# Designing a minibinder for a bacterial diguanylate cyclase

Target, a bacterial diguanylate cyclase: MSKHQELLQELLYFSQSARTVDALMEQIVERLHATMTRYNWVGFYLIDKSTRDVLLLGPHVGSFEPLERVPLDQGLCGAAASLETTVLVNNVAEDPRYLAGSEMVKSEIVVPVLVKRLVYGEIDINSYFANTFTGEDQELIEGCARLVGAYLENTPDHKPGK

Starting minibinder: GVDLSPFRDIHEEYVRKLRALDRSDADGYEATYIEGDRALIALYPERYAGDREARKVQYAYIPALFLEYERLMAER

Here is the predicted structure of the unmutated complex.
């Protein structure tokens, strides 16, 4: 198995015993960042349930200070939420939708987390290297998004820190 | 109160390691940069949580290390 497949299986196993969705998301960002050396920043953005017009920074780790809030109509994060599908850009300088979190970012992938066909949030990964994200990377990150979605569907009243 | 010298010390250590590498060793440059980047990131967690000055110092040294890595890669 590739290291992508092994990591996804590890995270699947962890998801079965994670006590909160926040603990699952924290493990996902930590393990993705630790395993994939070119994932310079890994984080979740979660839809603000009260306004539903902004994504709020969730669990994250990486090499730059992230935006705390991203409007749903801006950036690659906004595009992924609006299209409800993966947005992968292997050279952000060539994509006018890109909202810079750091000048050094060259590639980005954003994968929505869907709960019963509604966008709950997304995984956002930024790399300082162009062309970082291959099909195997996309499959891994989409798998991670599905783990979070499945967790939330199976524990609908689960709240952070409870 | 928080001692911020570890950020400078790690940054200086990895700049020295990068500058000492054989110019032909592109994989060594990347691996050394990643190691330093991760060491700087690791300094922020519980020990410095909520400390705005520590965050500012951390986010000054992290981009500085990548820029030095890029400069050296371009010179080789």
């Amino acid at each position: 198995m590739s290291k992508h497949q092994e990591l996804l299986q590890e995270l699947l196993y962890f998801s079965q015993s994670a006590r909160t969705v926040d603990a699952l998301m924290e493990q996902i960002v930590e393990r993705l960042h630790a395993t994939m050396t070119r994932y310079n920043w890994v984080g979740f953005y979660l839809i603000d349930k009260s306004t539903r017009d902004v994504l709020l920074l969730g669990p994250h780790v990486g090499s730059f200070e992230p935006l705390e809030r991203v409007p749903l109509d801006q950036g690659l994060c906004g595009a992924a939420a609006s299209l409800e599908t993966t947005v992968l850009v292997n050279n952000v300088a060539e994509d006018p939708r890109y909202l810079a979190g750091s000048e050094m970012v060259k590639s980005e992938i954003v994968v929505p987390v869907l709960v019963k066909r509604l966008v709950y949030g997304e995984i956002d990964i930024n790399s300082y290297f162009a062309n970082t994200f291959t099909g195997e990377d996309q499959e891994l990150i989409e798998g991670c998004a599905r783990l979070v979605g499945a967790y939330l569907e199976n524990t609908p009243d689960h709240k952070p820190g409870k | 109160g928080v001692d911020l010298s570890p950020f400078r010390d790690i940054h200086e250590e990895y700049v020295r390691k990068l500058r000492a590498l054989d110019r032909s060793d592109a994989d060594g440059y990347e691996a050394t940069y990643i190691e330093g980047d991760r060491a700087l990131i690791a300094l922020y967690p519980e020990r410095y949580a909520g400390d705005r000055e520590a965050r500012k110092v951390q986010y000054a040294y992290i981009p500085a290390l990548f820029l030095e890595y890029e400069r050296l890669m371009a010179e080789r």

Every verdict on binding here rests on a computed assessment of predicted structures, so neither the structures nor the outcomes are measurements.

## 1. What does F66A do?

Prediction: F66A is strongly harmful. In the starting design, F66 on the binder's third helix rests against the target's M104 and Y128. Alanine keeps M104 but no longer reaches Y128, and a new contact between binder I34 and target F129 does not make up the difference. In this design, the ring seems to supply useful nonpolar surface. The starting design remains the baseline.

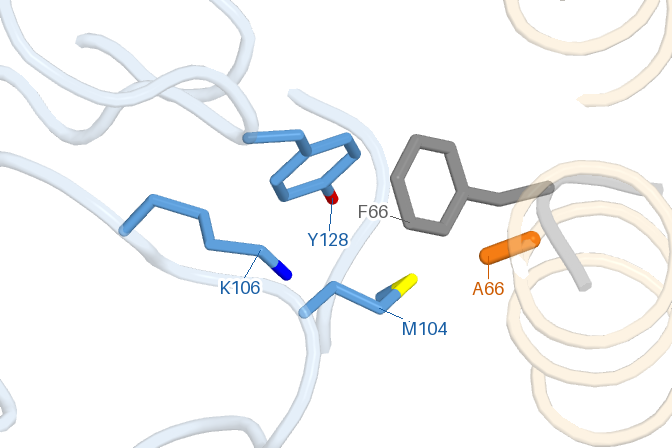
F66A beside target M104, K106 and Y128, with the old side chain in gray, the new one in orange and target residues in blue. In every panel, a dashed line is a polar contact in that particular model; the text follows the consensus of the predictions, so the two can differ.

## 2. How does D9E fare?

Prediction: This replacement is neutral. Position 9 lies on the binder's first helix, where neither acid makes a lasting contact with the target. Lengthening the side chain while keeping its charge probably changes little that the target can sense, and D9 stays.

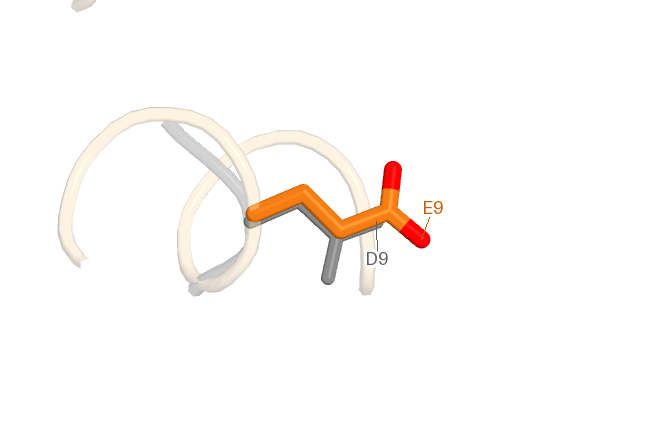
D9E, with no target residue near enough to be drawn.

## 3. What happens with P63K?

Prediction: P63K is helpful. The proline, in the binder's third helix, lies against target M104. Lysine preserves that contact and adds a salt bridge to target E103. Elsewhere, binder Y33 gains a hydrogen bond to target N40, and binder Y59 meets target S63.

The charge pair is one possible explanation. Another is the removal of proline, which cannot donate a backbone hydrogen bond and tends to distort helices. This variant becomes the baseline.

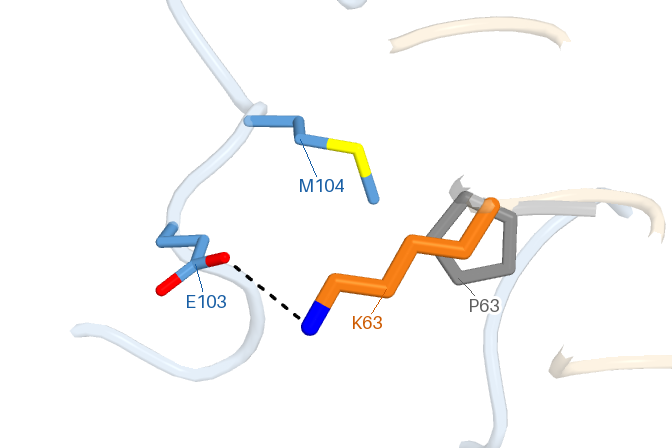
P63K with target E103 and M104.

## 4. What is the effect of R38Q?

Prediction: The variant comes out as harmful. From the binder's second helix, R38 lies along target H33, hydrogen-bonds to it, and also bonds to the backbone of target H33 and M36. Glutamine only grazes H33, and the bond from binder Y33 to target N40 disappears too. A shorter, uncharged side chain apparently cannot stand in for arginine in this baseline, so R38 is kept.

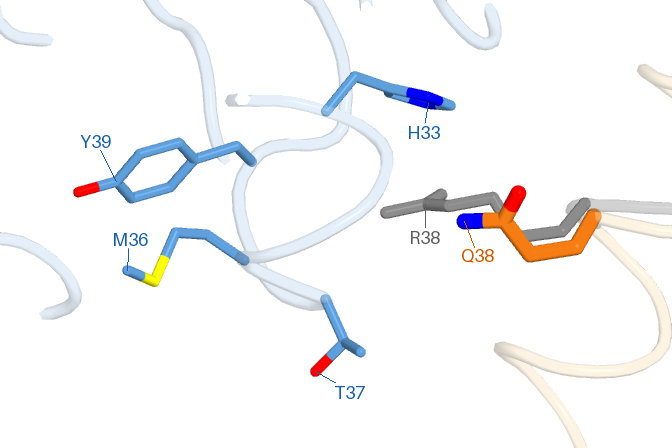
R38Q with target H33, M36, T37 and Y39.

## 5. Where does Y59K lead?

Prediction: Y59K is very harmful. The tyrosine on the binder's third helix covers the target loop of S63, F64 and E65, whereas lysine just brushes E65. Binder Y33 also loses target N40, and binder K63 loses target M104.

New contacts appear, including a salt bridge from binder R55 to target E65, but they do not rescue the variant. This loop likely suits a broad ring better than a flexible, charged chain, despite its acidic residue. The baseline keeps Y59.

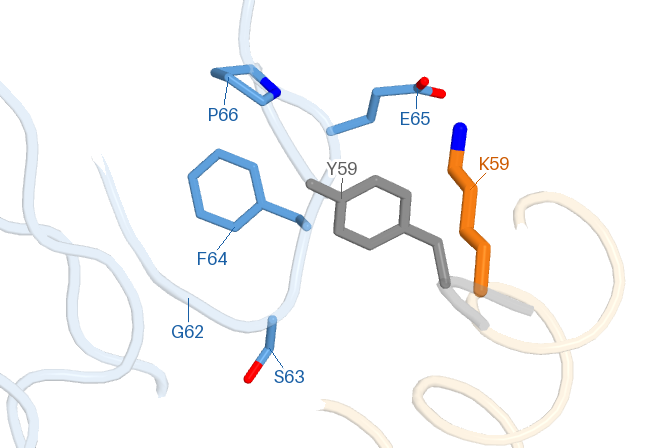
Y59K with the target stretch G62, S63, F64, E65 and P66.

## 6. What comes of I62S?

Prediction: Here the change is helpful. Both isoleucine and serine at this third-helix position touch target S63, so the contacts do not explain the gain. A small polar group may simply sit more comfortably beside the target's serine than a branched hydrocarbon does. The baseline now carries P63K+I62S.

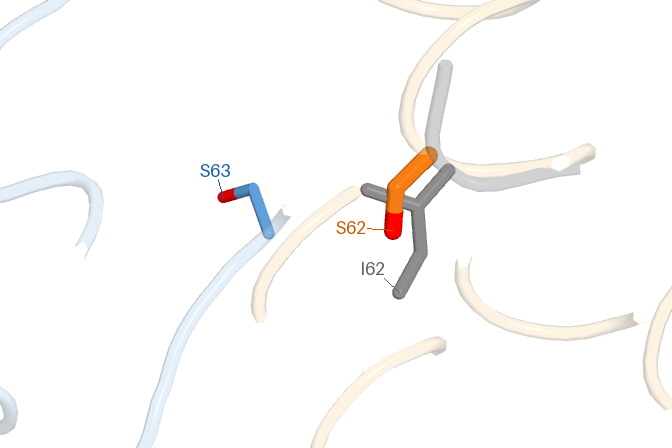
I62S next to target S63.

## 7. How does L67I compare?

Prediction: The swap is harmless, with no real gain. L67, on the binder's third helix, only skims target M104, and isoleucine has no consistent partner. Binder Q58 picks up a hydrogen bond to the backbone of target G62, and binder Y59 reaches target P66, without shifting the outcome. Position 67 looks peripheral, and leucine stays.

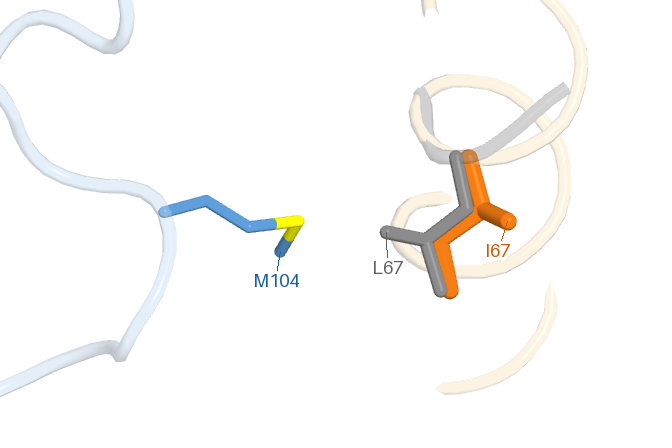
L67I near target M104.

## 8. What does I41F change?

Prediction: I41F proves harmful. Isoleucine on the binder's second helix nestles against target H33 and G62. Phenylalanine retains H33 but trades G62 for V61. Since glycine has no side chain, the original contact is a close approach to the target's backbone, where a larger, rigid ring may fit less well. I41 is retained.

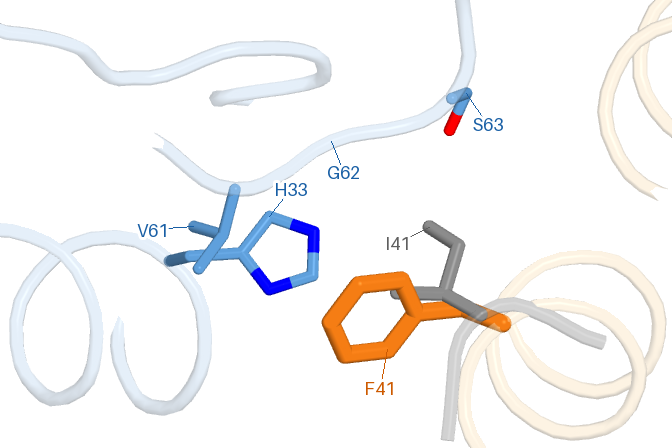
I41F with target H33, V61, G62 and S63.

## 9. What does R38Q do on the current baseline?

Prediction: This time it is neutral. Binder R38 hydrogen-bonds to target H33 and to the backbone of H33, M36 and T37. Glutamine gives up these bonds and only lightly touches target H33 and A34, while binder Y59 gains target P66.

The only sequence difference from variant 4 is I62S, which suggests that the serine-containing design depends less on this arginine. The baseline is unchanged.

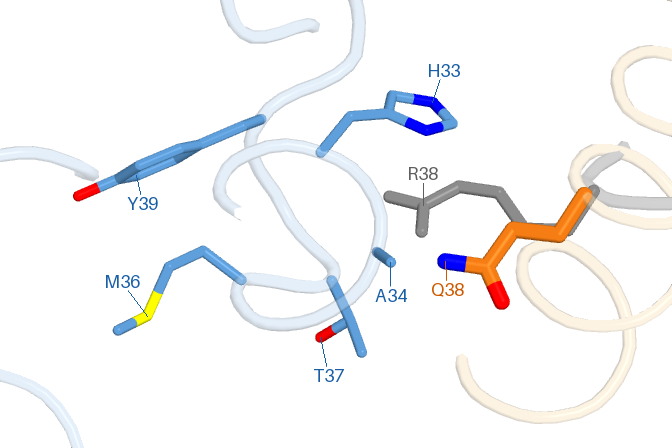
R38Q with target H33, A34, M36, T37 and Y39.

## 10. What follows from K63I?

Prediction: K63I makes no appreciable difference. Isoleucine keeps the binder's contact with target M104 but cannot form the salt bridge to target E103. That bridge therefore looks dispensable here, and the earlier benefit of P63K may owe more to losing proline than to gaining charge. Lysine stays.

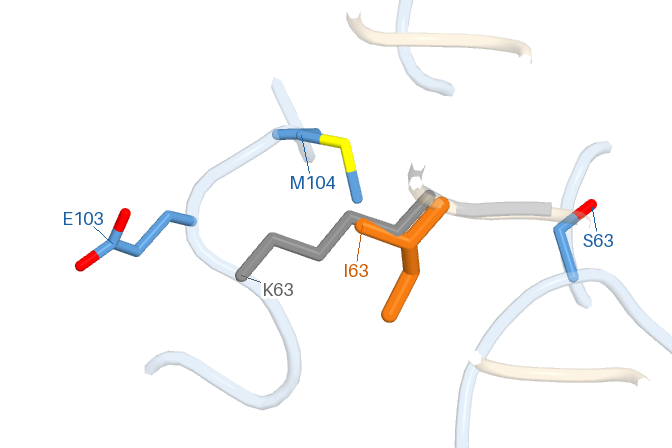
K63I with target S63, E103 and M104.

## 11. How does F66A fare on the current baseline?

Prediction: Unlike in variant 1, the replacement is harmless. Alanine keeps target Y128 and lets go of M104. Binder K63 loses target E103 and M104, and binder Y33 loses target N40. Meanwhile, binder E70 moves against target M104, and binder R38 bonds to the backbone of target Y39.

With P63K+I62S present, the interface seems able to rearrange around the missing ring, though neither replacement can be credited alone. F66 is kept.

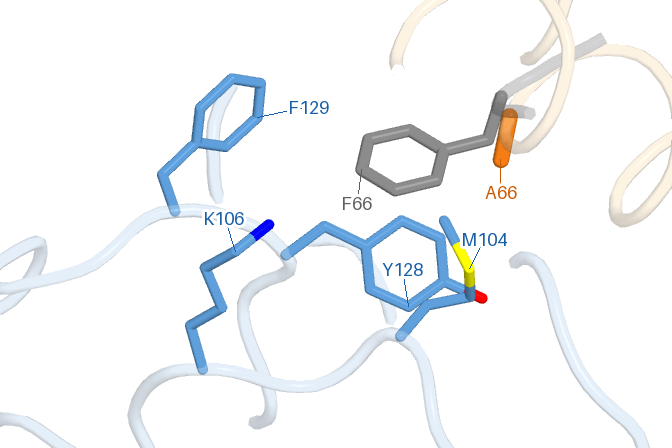
F66A with target M104, K106, Y128 and F129.

## 12. What is the result of R55N?

Prediction: R55N is neutral. This third-helix arginine formed a salt bridge with target E65 in the starting design, but in the baseline it only grazes target H60. Asparagine makes no stable contact, so there was probably little to lose. R55 remains.

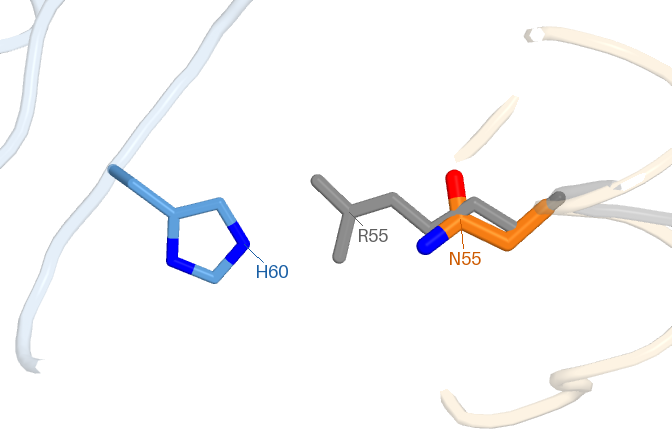
R55N near target H60.

## 13. What about R38H?

Prediction: Histidine is a harmless substitute. It still lies against target H33 but lacks the arginine's hydrogen bonds to that residue and the nearby backbone. As in variant 9, those bonds appear optional for this baseline. With nothing gained, R38 stays.

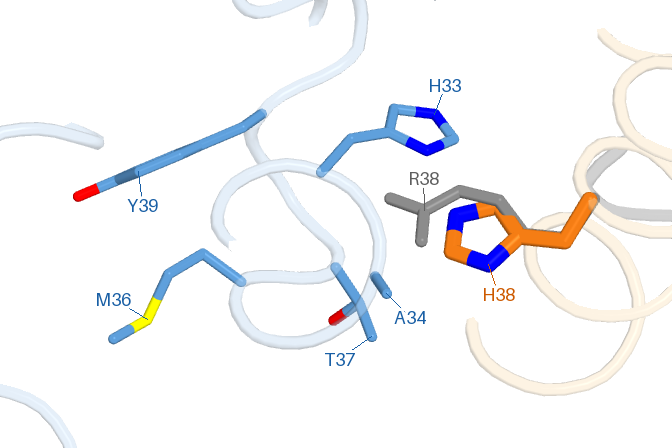
R38H with target H33, A34, M36, T37 and Y39.

## 14. What does F66I bring?

Prediction: The outcome is neutral. Isoleucine contacts target M104 and Y128, as phenylalanine does. Binder Y33 loses its bond to target N40 and gains Y128, while binder E70 meets target M104 and binder K63 leaves it. An aromatic ring does not seem necessary in this setting, but the baseline keeps F66.

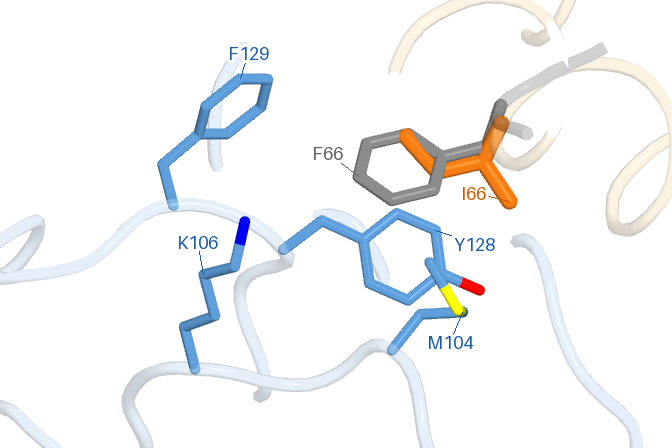
F66I with target M104, K106, Y128 and F129.

## 15. How does E70N turn out?

Prediction: E70N is harmless. Glutamate on the binder's third helix forms a salt bridge with target K106, and the shorter, uncharged asparagine finds no regular partner. Salt bridges exposed to water often contribute little, which may be the case here. E70 is left in place.

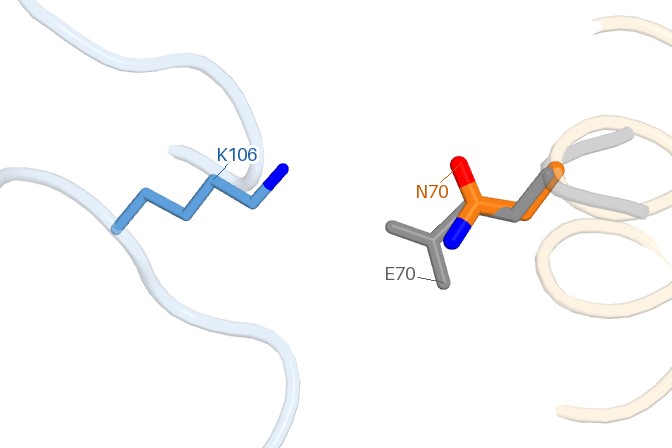
E70N near target K106.

## 16. What happens with F66H?

Prediction: F66H is neutral. The smaller, more polar ring still rests against target M104 and Y128, although binder Y33 loses its hydrogen bond to target N40. Together with alanine and isoleucine, this suggests that position 66 is permissive in this baseline, which stays as it is.

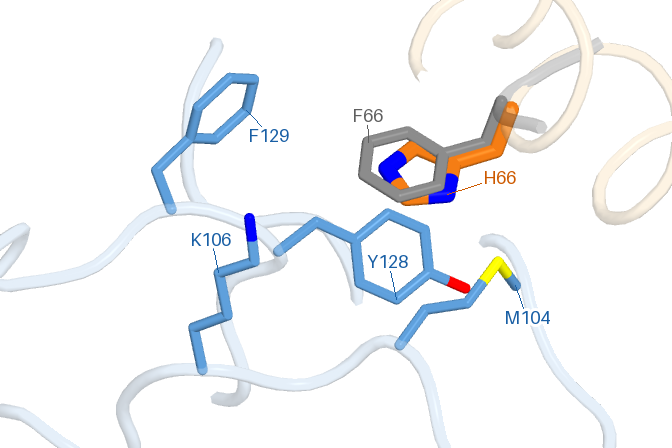
F66H with target M104, K106, Y128 and F129.

## What this target wants from a binder

The best design is variant 6, carrying P63K+I62S. It is predicted to bind far better than the starting design, and its modelled interface is a confident one.

Final sequence: GVDLSPFRDIHEEYVRKLRALDRSDADGYEATYIEGDRALIALYPERYAGDREARKVQYAYSKALFLEYERLMAER

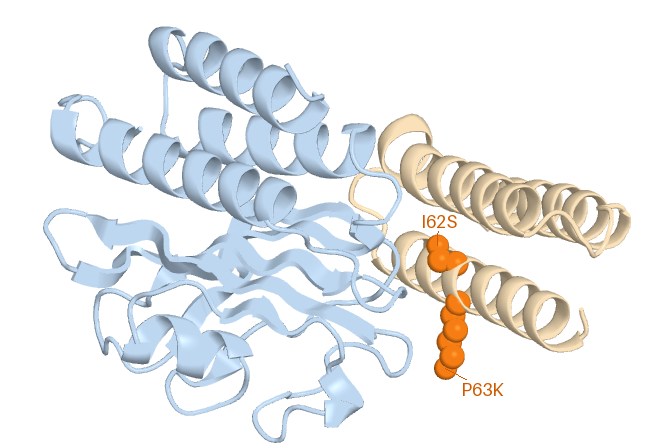
The final complex, with the target in pale blue, the binder in pale orange and the side chains that differ from the start as orange spheres.

The binder's second and third helices carry the interface. The predictions favor tyrosine at binder position 59, across the target's S63–E65 loop, and isoleucine at 41, against target H33 and G62. They prefer small, polar serine to isoleucine at 62. At 63 they favor a residue that can touch target M104 without disturbing the helix, with lysine and isoleucine doing about equally well.

Binder F66 and R38 are sensible to keep, since replacing them was costly in earlier baselines, though tolerated in the final one. The salt bridges to target E103 and K106 each look optional. Binder E30, Y33, I34, D37, K56 and Y69 also contact the target, but were never replaced, so their importance is untested.

The predictions argue against lysine at binder position 59, a bulky ring at 41 and proline at 63, and against assuming that a replacement will behave the same way once the rest of the binder has changed.